Mutating a minibinder against a bacterial HTH cro/C1-type domain protein

The target, a bacterial HTH cro/C1-type domain-containing protein: MTTTDKHLPIHPGEILHEDFLDGFGITQNKLAVSIGVPPRRINEIVHGKRGITADTALRLAKYFGTSAQFWLNLQSHYDLDLAEDRVADQIAAITPLKSA

The starting design, a 90-residue minibinder: MNKDDIEYLISMLELLKFMAEMAEKNGKKNKHLEKKIERIKEILEKLKKEKDIDDELTEEIIELLKEMEGEKNIGKLAERIEKIIDKLKR

Computed backbone of the complex, before any changes:
């Protein structure tokens, strides 16, 4: 059983919004223009409606000075946390491969 | 296995290091720091329950988080955060 999941997992867009846009005082439009993506993409990521793809992760990494893996780790954890909440019983029913 | 949980902890500690470095430059802490500390405590508790993290390293992280909550100038903690990250990557 995973940890208690009485709350929704945190989307990486929340971290982008709170800790990067707000932290640097940068608007969504400024970010979008600066990294060459449509402003709607940034808006959807910030509101949790769109995931961070490898393409976006590379652009954010270059702009903010992180690694691309930083953003992908946040996205991967969100995806796994959400899925574990939905499929825990199904996963528990799987028998591991013994030769591994 | 909790390899993705370790990677997430590393990314969240990298975020704390970033916040510490910005606090040093700006002279004030990020207003979202406490929320990020809570997220790190949650993943740390999970890793501890599953015995995927060393007890000594767990205590180092807990002590770091306490200092970040109480310290006015968290910028001085960036080097310590980086050393913890390095241990997790080994």
């Amino acid at each position: 059983m995973t940890t208690t999941d009485k709350h929704l997992p945190i989307h990486p867009g929340e971290i982008l919004h709170e800790d990067f846009l707000d932290g640097f005082g940068i608007t969504q439009n400024k970010l979008a223009v600066s990294i060459g993506v449509p402003p709607r993409r940034i808006n959807e990521i910030v509101h949790g409606k769109r995931g961070i793809t490898a393409d976006t992760a590379l652009r954010l990494a270059k702009y903010f000075g992180t690694s691309a893996q930083f953003w992908l780790n946040l996205q991967s954890h969100y995806d796994l946390d959400l899925a574990e909440d939905r499929v825990a019983d199904q996963i528990a029913a799987i028998t591991p491969l013994k030769s591994a | 296995m909790n390899k993705d949980d370790i990677e997430y902890l590393i990314s969240m500690l990298e975020l704390l290091k970033f916040m510490a470095e910005m606090a040093e430059k700006n002279g004030k802490k990020n207003k979202h720091l406490e929320k990020k500390i809570e997220r790190i405590k949650e993943i740390l508790e999970k890793l501890k329950k599953e015995k995927d993290i060393d007890d000594e390293l767990t205590e180092e992280i807990i002590e770091l988080l306490k200092e970040m909550e109480g310290e006015k100038n968290i910028g001085k903690l960036a080097e310590r955060i980086e050393k913890i990250i390095d241990k997790l990557k080994r």

The site on the target combines a hydrophobic patch (Ile10, Ile15, Phe20, Phe24, Phe70), an acidic stretch (Glu14, Glu18, Asp19) and a helix bearing Asn73, Leu74, His77 and Leu80. The binder's first helix lies along the phenylalanines and that helix, while its second faces the acidic stretch and the loop around Ile10. All structures and binding outcomes here are computed predictions, and none has been measured.

Problem: The starting design is the running best. What do Y8F, L15H and F18Y do to it?

Solution: Predicted binding is greatly reduced, and no reliable pose emerges. Originally, binder Tyr8 rests on target Leu74 and His77, while binder Leu15 and Phe18 cover much of the hydrophobic patch. Adding polar groups to that patch may be costly, but the three mutations cannot be judged separately.

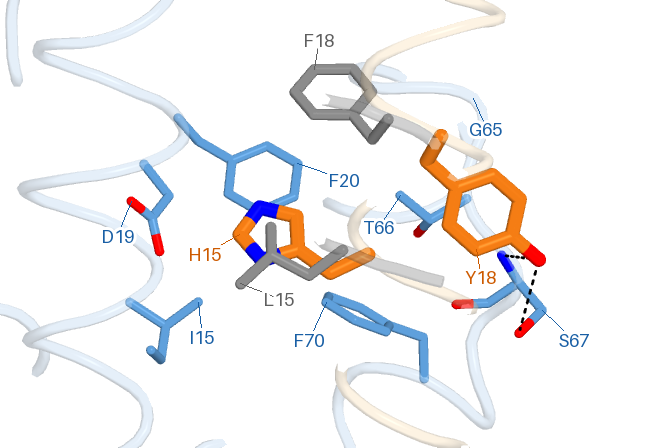
L15H and F18Y near target Ile15, Phe20 and Phe70, with old side chains gray, new ones orange and target residues blue. Each close-up shows one of several predicted models, with close polar atoms joined by dashes; some don't hold up in repeat predictions, and the text doesn't count them.

Problem: How does the binder fare with L15N, F18E and M19Y?

Solution: It is predicted to bind worse, in a different pose. Binder Asn15 hydrogen-bonds to target Asn73 and the Phe70 backbone, Glu18 of the binder to target Ser67, and binder Tyr19 to target Asp19. Positions 15 and 18 give up target Phe20 and Phe24, and the new polar contacts apparently do not repay that lost burial.

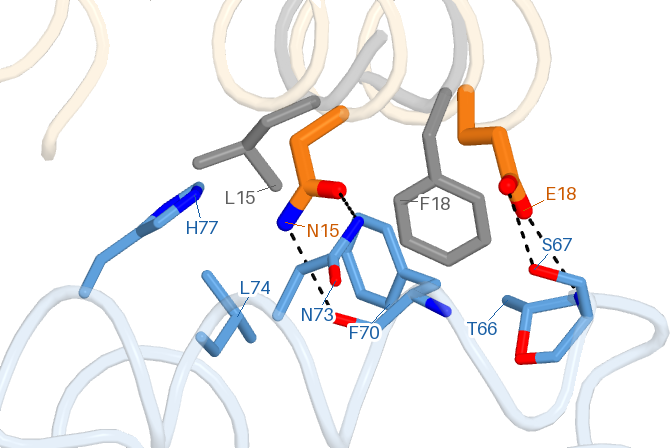
L15N and F18E near target Ser67, Phe70 and Asn73, with the old binder laid onto the new pose.

Problem: What follows from Y8H, K31N and K35A?

Solution: Predicted affinity decreases sharply. The smaller binder His8 keeps target His77 but loses Leu74, and binder Ala35 cannot make lysine's salt bridges to target Glu14 and Glu18. Position 31 has no stable contact either way. The pose shifts, dislodging binder Asp4 and Ser11, so the damage extends beyond the mutated residues.

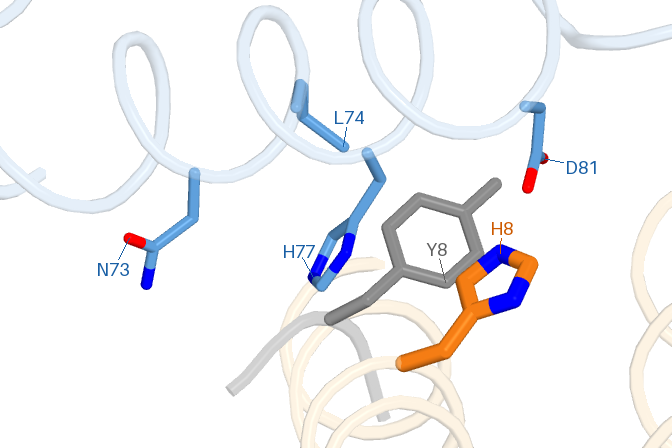
Y8H beside target Leu74 and His77.

Problem: What happens with S11R, M12K and K36R?

Solution: The design scores far below the running best, with no trustworthy pose. Binder Ser11 had fitted against target Phe70 and Asn73, and binder Met12 had grazed target Ile15 and Leu74. Long, charged side chains might crowd this largely nonpolar area, though the change at binder position 36 could also contribute.

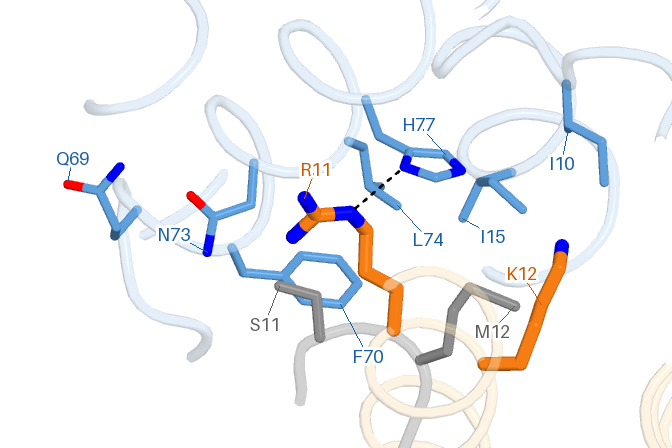
S11R and M12K near target Ile15, Phe70, Asn73 and Leu74.

Problem: What does the charge reversal K36D do alone?

Solution: Predicted binding is essentially unchanged. Binder Lys36 had formed salt bridges with target Glu18 and Asp19, whereas aspartate puts a like charge near Asp19. Binder Arg39 gains a salt bridge to target Glu14, which may compensate. The lysine's charge pairing appears dispensable.

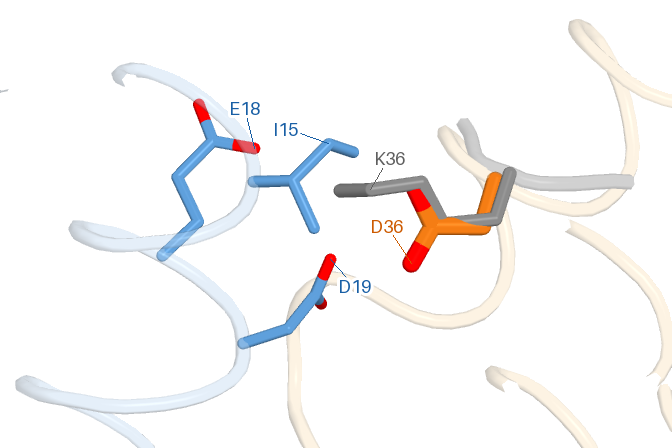
K36D beside target Glu18 and Asp19.

Problem: Where do L15M, K36R and I43V leave the design?

Solution: It comes out behind in the prediction. Binder Arg36 pairs with target Glu14 as well as Glu18 and Asp19, but binder Met15 loses target Phe20, and binder Val43 loses isoleucine's light touch on target His77. Poorer nonpolar fit may outweigh the added charge pairing.

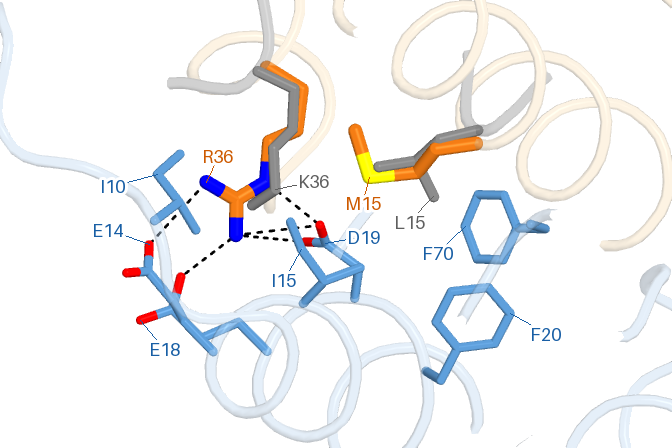
K36R and L15M among target Glu14, Glu18, Asp19 and Phe20.

Problem: How do Y8T, F18Y and R39L turn out?

Solution: The binder is predicted to bind much worse. Its Thr8 no longer reaches target Leu74, and its Tyr18 keeps target Phe24 but loses Phe20. Binder Leu39 sits against target Ile10 and His77 but cannot make arginine's hydrogen bond to His7, and binder Lys35 parts from target Glu18. Thinner hydrophobic coverage is a plausible cause, though no mutation is isolated.

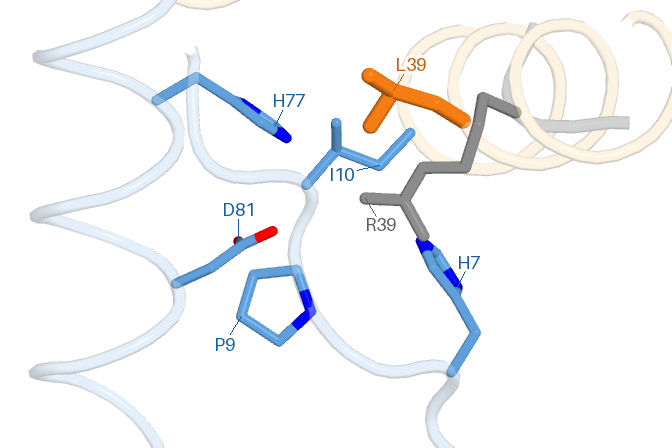
R39L near target His7, Ile10 and His77.

Problem: What is the effect of E14R, K35R and R39K?

Solution: Predicted affinity stays about level. Binder Arg35 keeps the salt bridge to target Glu14 and trades Glu18 for contact with Ile10. Binder Lys39 exchanges the hydrogen bond to target His7 for a salt bridge to Asp81, and position 14 loses only a glancing contact with target Phe70. The two basic positions seem able to switch partners at little cost.

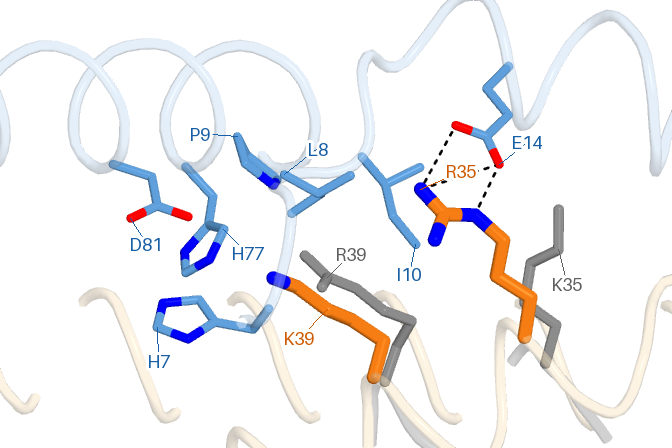
R39K and K35R near target His7, Ile10, Glu14 and Asp81.

Problem: What does E7N do alone?

Solution: Predicted binding is improved, and this becomes the running best. Binder Glu7 only brushed target Asn73, whereas Asn7 lies against it, with a hydrogen bond involving the backbone. Binder Asp4 also gains packing and a hydrogen bond with target His77. The shorter, neutral side chain probably lets this end of the first helix settle closer.

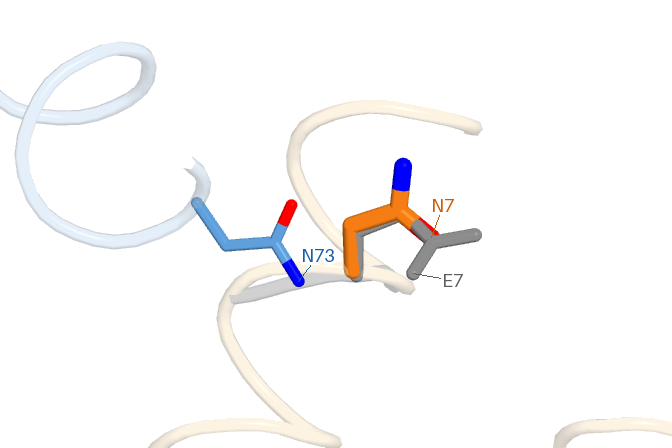
E7N beside target Asn73.

Problem: With E7N carried forward, what do L15M, R39T and E42L bring?

Solution: Predicted binding is strongly reduced. Binder Met15 keeps leucine's partners, but the short Thr39 loses target Ile10, and Leu42 finds no lasting contact. Binder Ser11 also loses its hydrogen bond to target Asn73, and binder Lys36 its salt bridge to target Glu18. Lost reach at position 39 may matter, although methionine at 15 appears in both this setback and an earlier one.

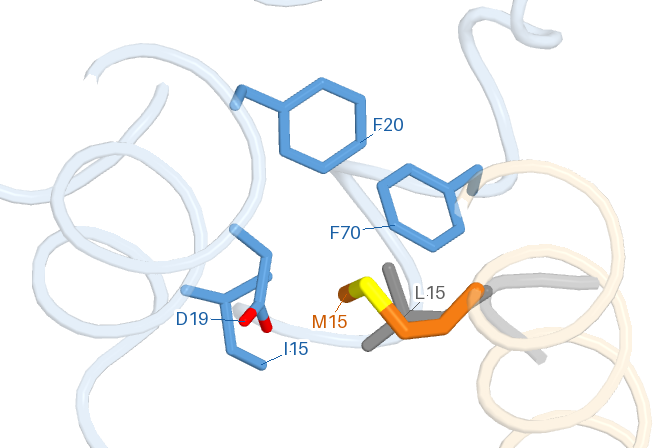
L15M among target Ile15, Asp19, Phe20 and Phe70.

Problem: How does H32N fare by itself?

Solution: Predicted affinity decreases. On the binder's second helix, His32 had leaned against target Glu18, and asparagine replaces that packing with a hydrogen bond to the Glu18 backbone. In this setting, the bond seems worth less than the ring's contact.

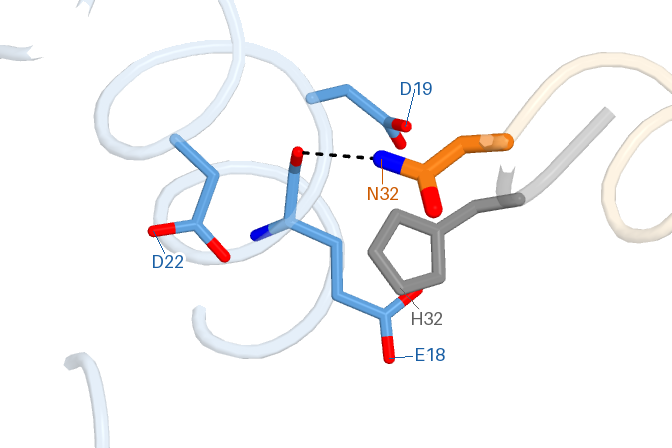
H32N near target Glu18 and Asp19.

Problem: What comes of L15V?

Solution: The design scores about level with the running best. The shorter binder Val15 loses target Ile15 but keeps Asp19, Phe20 and Phe70. Binder Met12 takes up target Ile15 and binder Phe18 reaches target Phe64, while binder Asp4 lets go of target His77 and Leu80. Neighbors can apparently make up for a smaller, branched hydrophobic residue.

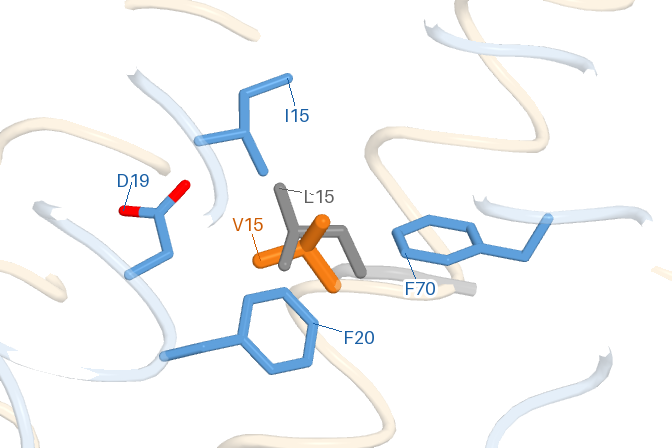
L15V among target Ile15, Asp19, Phe20 and Phe70.

Problem: What happens when H32N is combined with K36Y and N73G?

Solution: The design comes out ahead in the prediction and becomes the running best. Binder Tyr36 gives up lysine's salt bridges to lie against target Ile10, Ile15 and Asp19, also hydrogen-bonding to Asp19. Binder Asn32 now hydrogen-bonds to target Glu18 and Asp19, while binder Leu15 loses target Asp19 and Phe20. The binder's loop position 73 has no stable target contact before or after.

Tyrosine plausibly suits this border between nonpolar and acidic surface, offering a ring to one and a hydroxyl to the other. H32N alone was unfavorable, so its effect may depend on context, but this trial cannot apportion the credit.

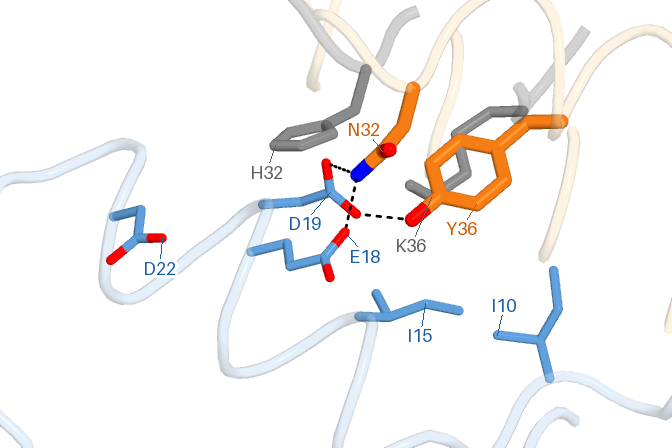
K36Y and H32N near target Ile10, Ile15, Glu18 and Asp19.

Problem: With those three mutations also carried forward, what do F18V, M19K and R39E do?

Solution: Predicted binding barely moves. Binder Val18 keeps target Phe20 but loses Phe24, and binder Lys19 adds a salt bridge to target Asp19. Binder Glu39 still hydrogen-bonds to target His7 but loses Ile10 and the Leu8 backbone. Binder Leu15 regains target Asp19 and Phe20, perhaps offsetting these losses.

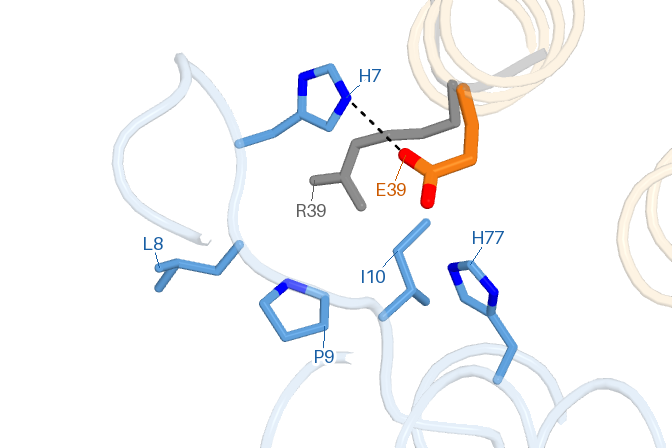
R39E near target His7, Leu8 and Ile10.

Problem: What results from D4G, K31L and I43E?

Solution: Predicted affinity is about the same. Binder Gly4 forfeits aspartate's contacts with target Ser76, His77 and Leu80, binder Leu31 loses a faint contact with target Glu18, and binder Glu43 only skims target His77. Asp4 thus seems less important than its contacts suggest.

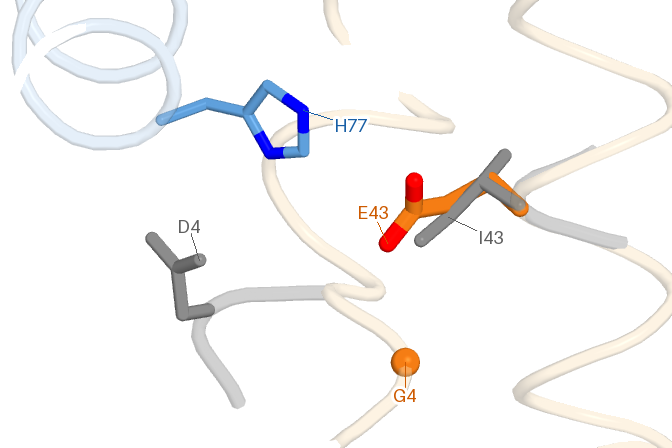
D4G and I43E near target His77, with the old binder laid onto the new pose.

Problem: What does M19K do on its own?

Solution: The binder is predicted to bind about as well as before. Its Met19 had no stable contact, whereas Lys19 forms a salt bridge with target Asp19, and binder Lys31 gains one with target Asp22. However, binder Asn30 loses its hydrogen bond to target Asp19, and binder Asp4 those to target Ser76 and His77. Gains and losses may cancel.

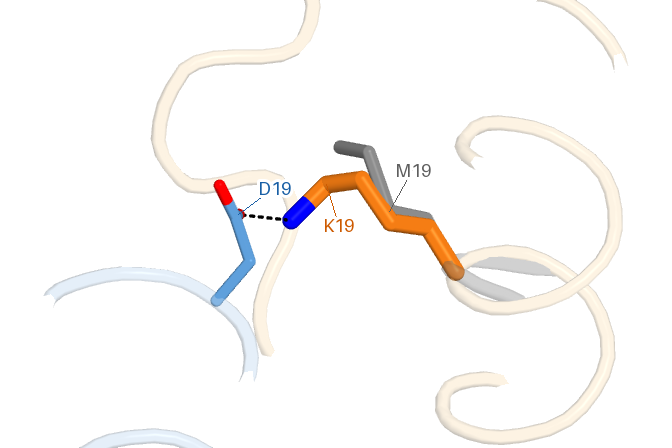
M19K beside target Asp19.

Problem: What is the outcome of S11A?

Solution: Predicted binding is effectively unchanged. Binder Ala11 keeps contact with target Leu74 but lacks serine's packing on Phe70 and its hydrogen bonds to Asn73 and the Phe70 backbone. Small size may matter more here than the hydroxyl.

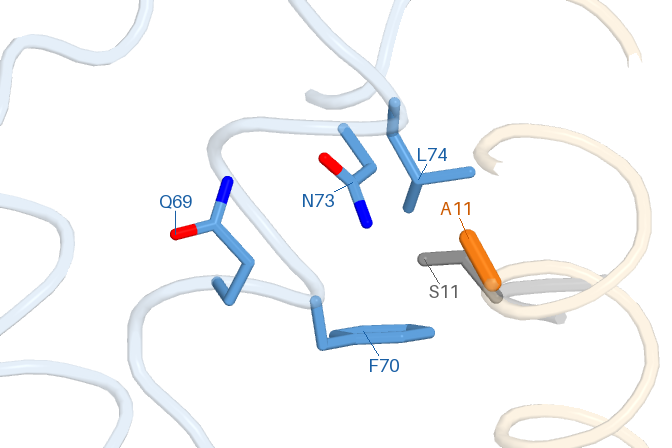
S11A near target Phe70, Asn73 and Leu74.

The overall best design carries E7N, H32N, K36Y and N73G. It is predicted to bind far better than the start, with a confidently modelled interface.

Its sequence: MNKDDINYLISMLELLKFMAEMAEKNGKKNKNLEKYIERIKEILEKLKKEKDIDDELTEEIIELLKEMEGEKGIGKLAERIEKIIDKLKR

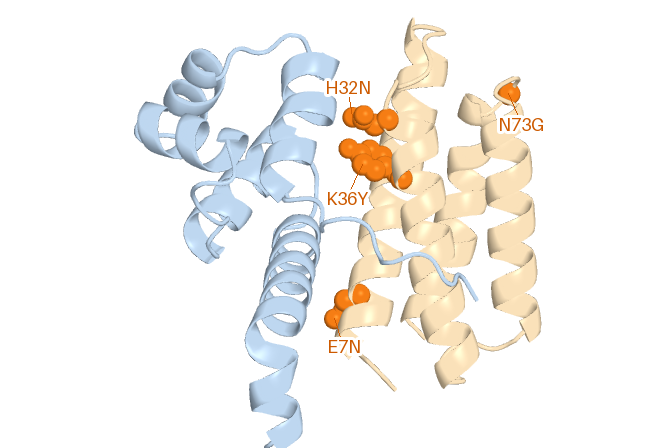
The whole final complex, with the target pale blue, the binder pale orange and side chains that differ from the start as orange spheres.

Against this target, the predictions favor a first helix with leucine or valine at binder position 15 and a nonpolar residue at 18, covering the patch around target Phe20 and Phe70. They also favor Tyr8 against target Leu74 and His77, a small residue at 11, and asparagine at 7 beside target Asn73.

On the binder's second helix, they favor Tyr36 spanning target Ile10, Ile15 and Asp19, accompanied by Asn32. A basic residue at 35 suits target Glu14, and a long polar one at 39 reaches the target's His7 loop or Asp81.

The predictions argue against H32N alone and, more tentatively because these mutations came in groups, against polar groups or methionine at 15, tyrosine at 18, smaller residues at 8 and bulky charges at 11 and 12. Extra salt bridges to the target's acidic stretch bring no predicted gain in these designs.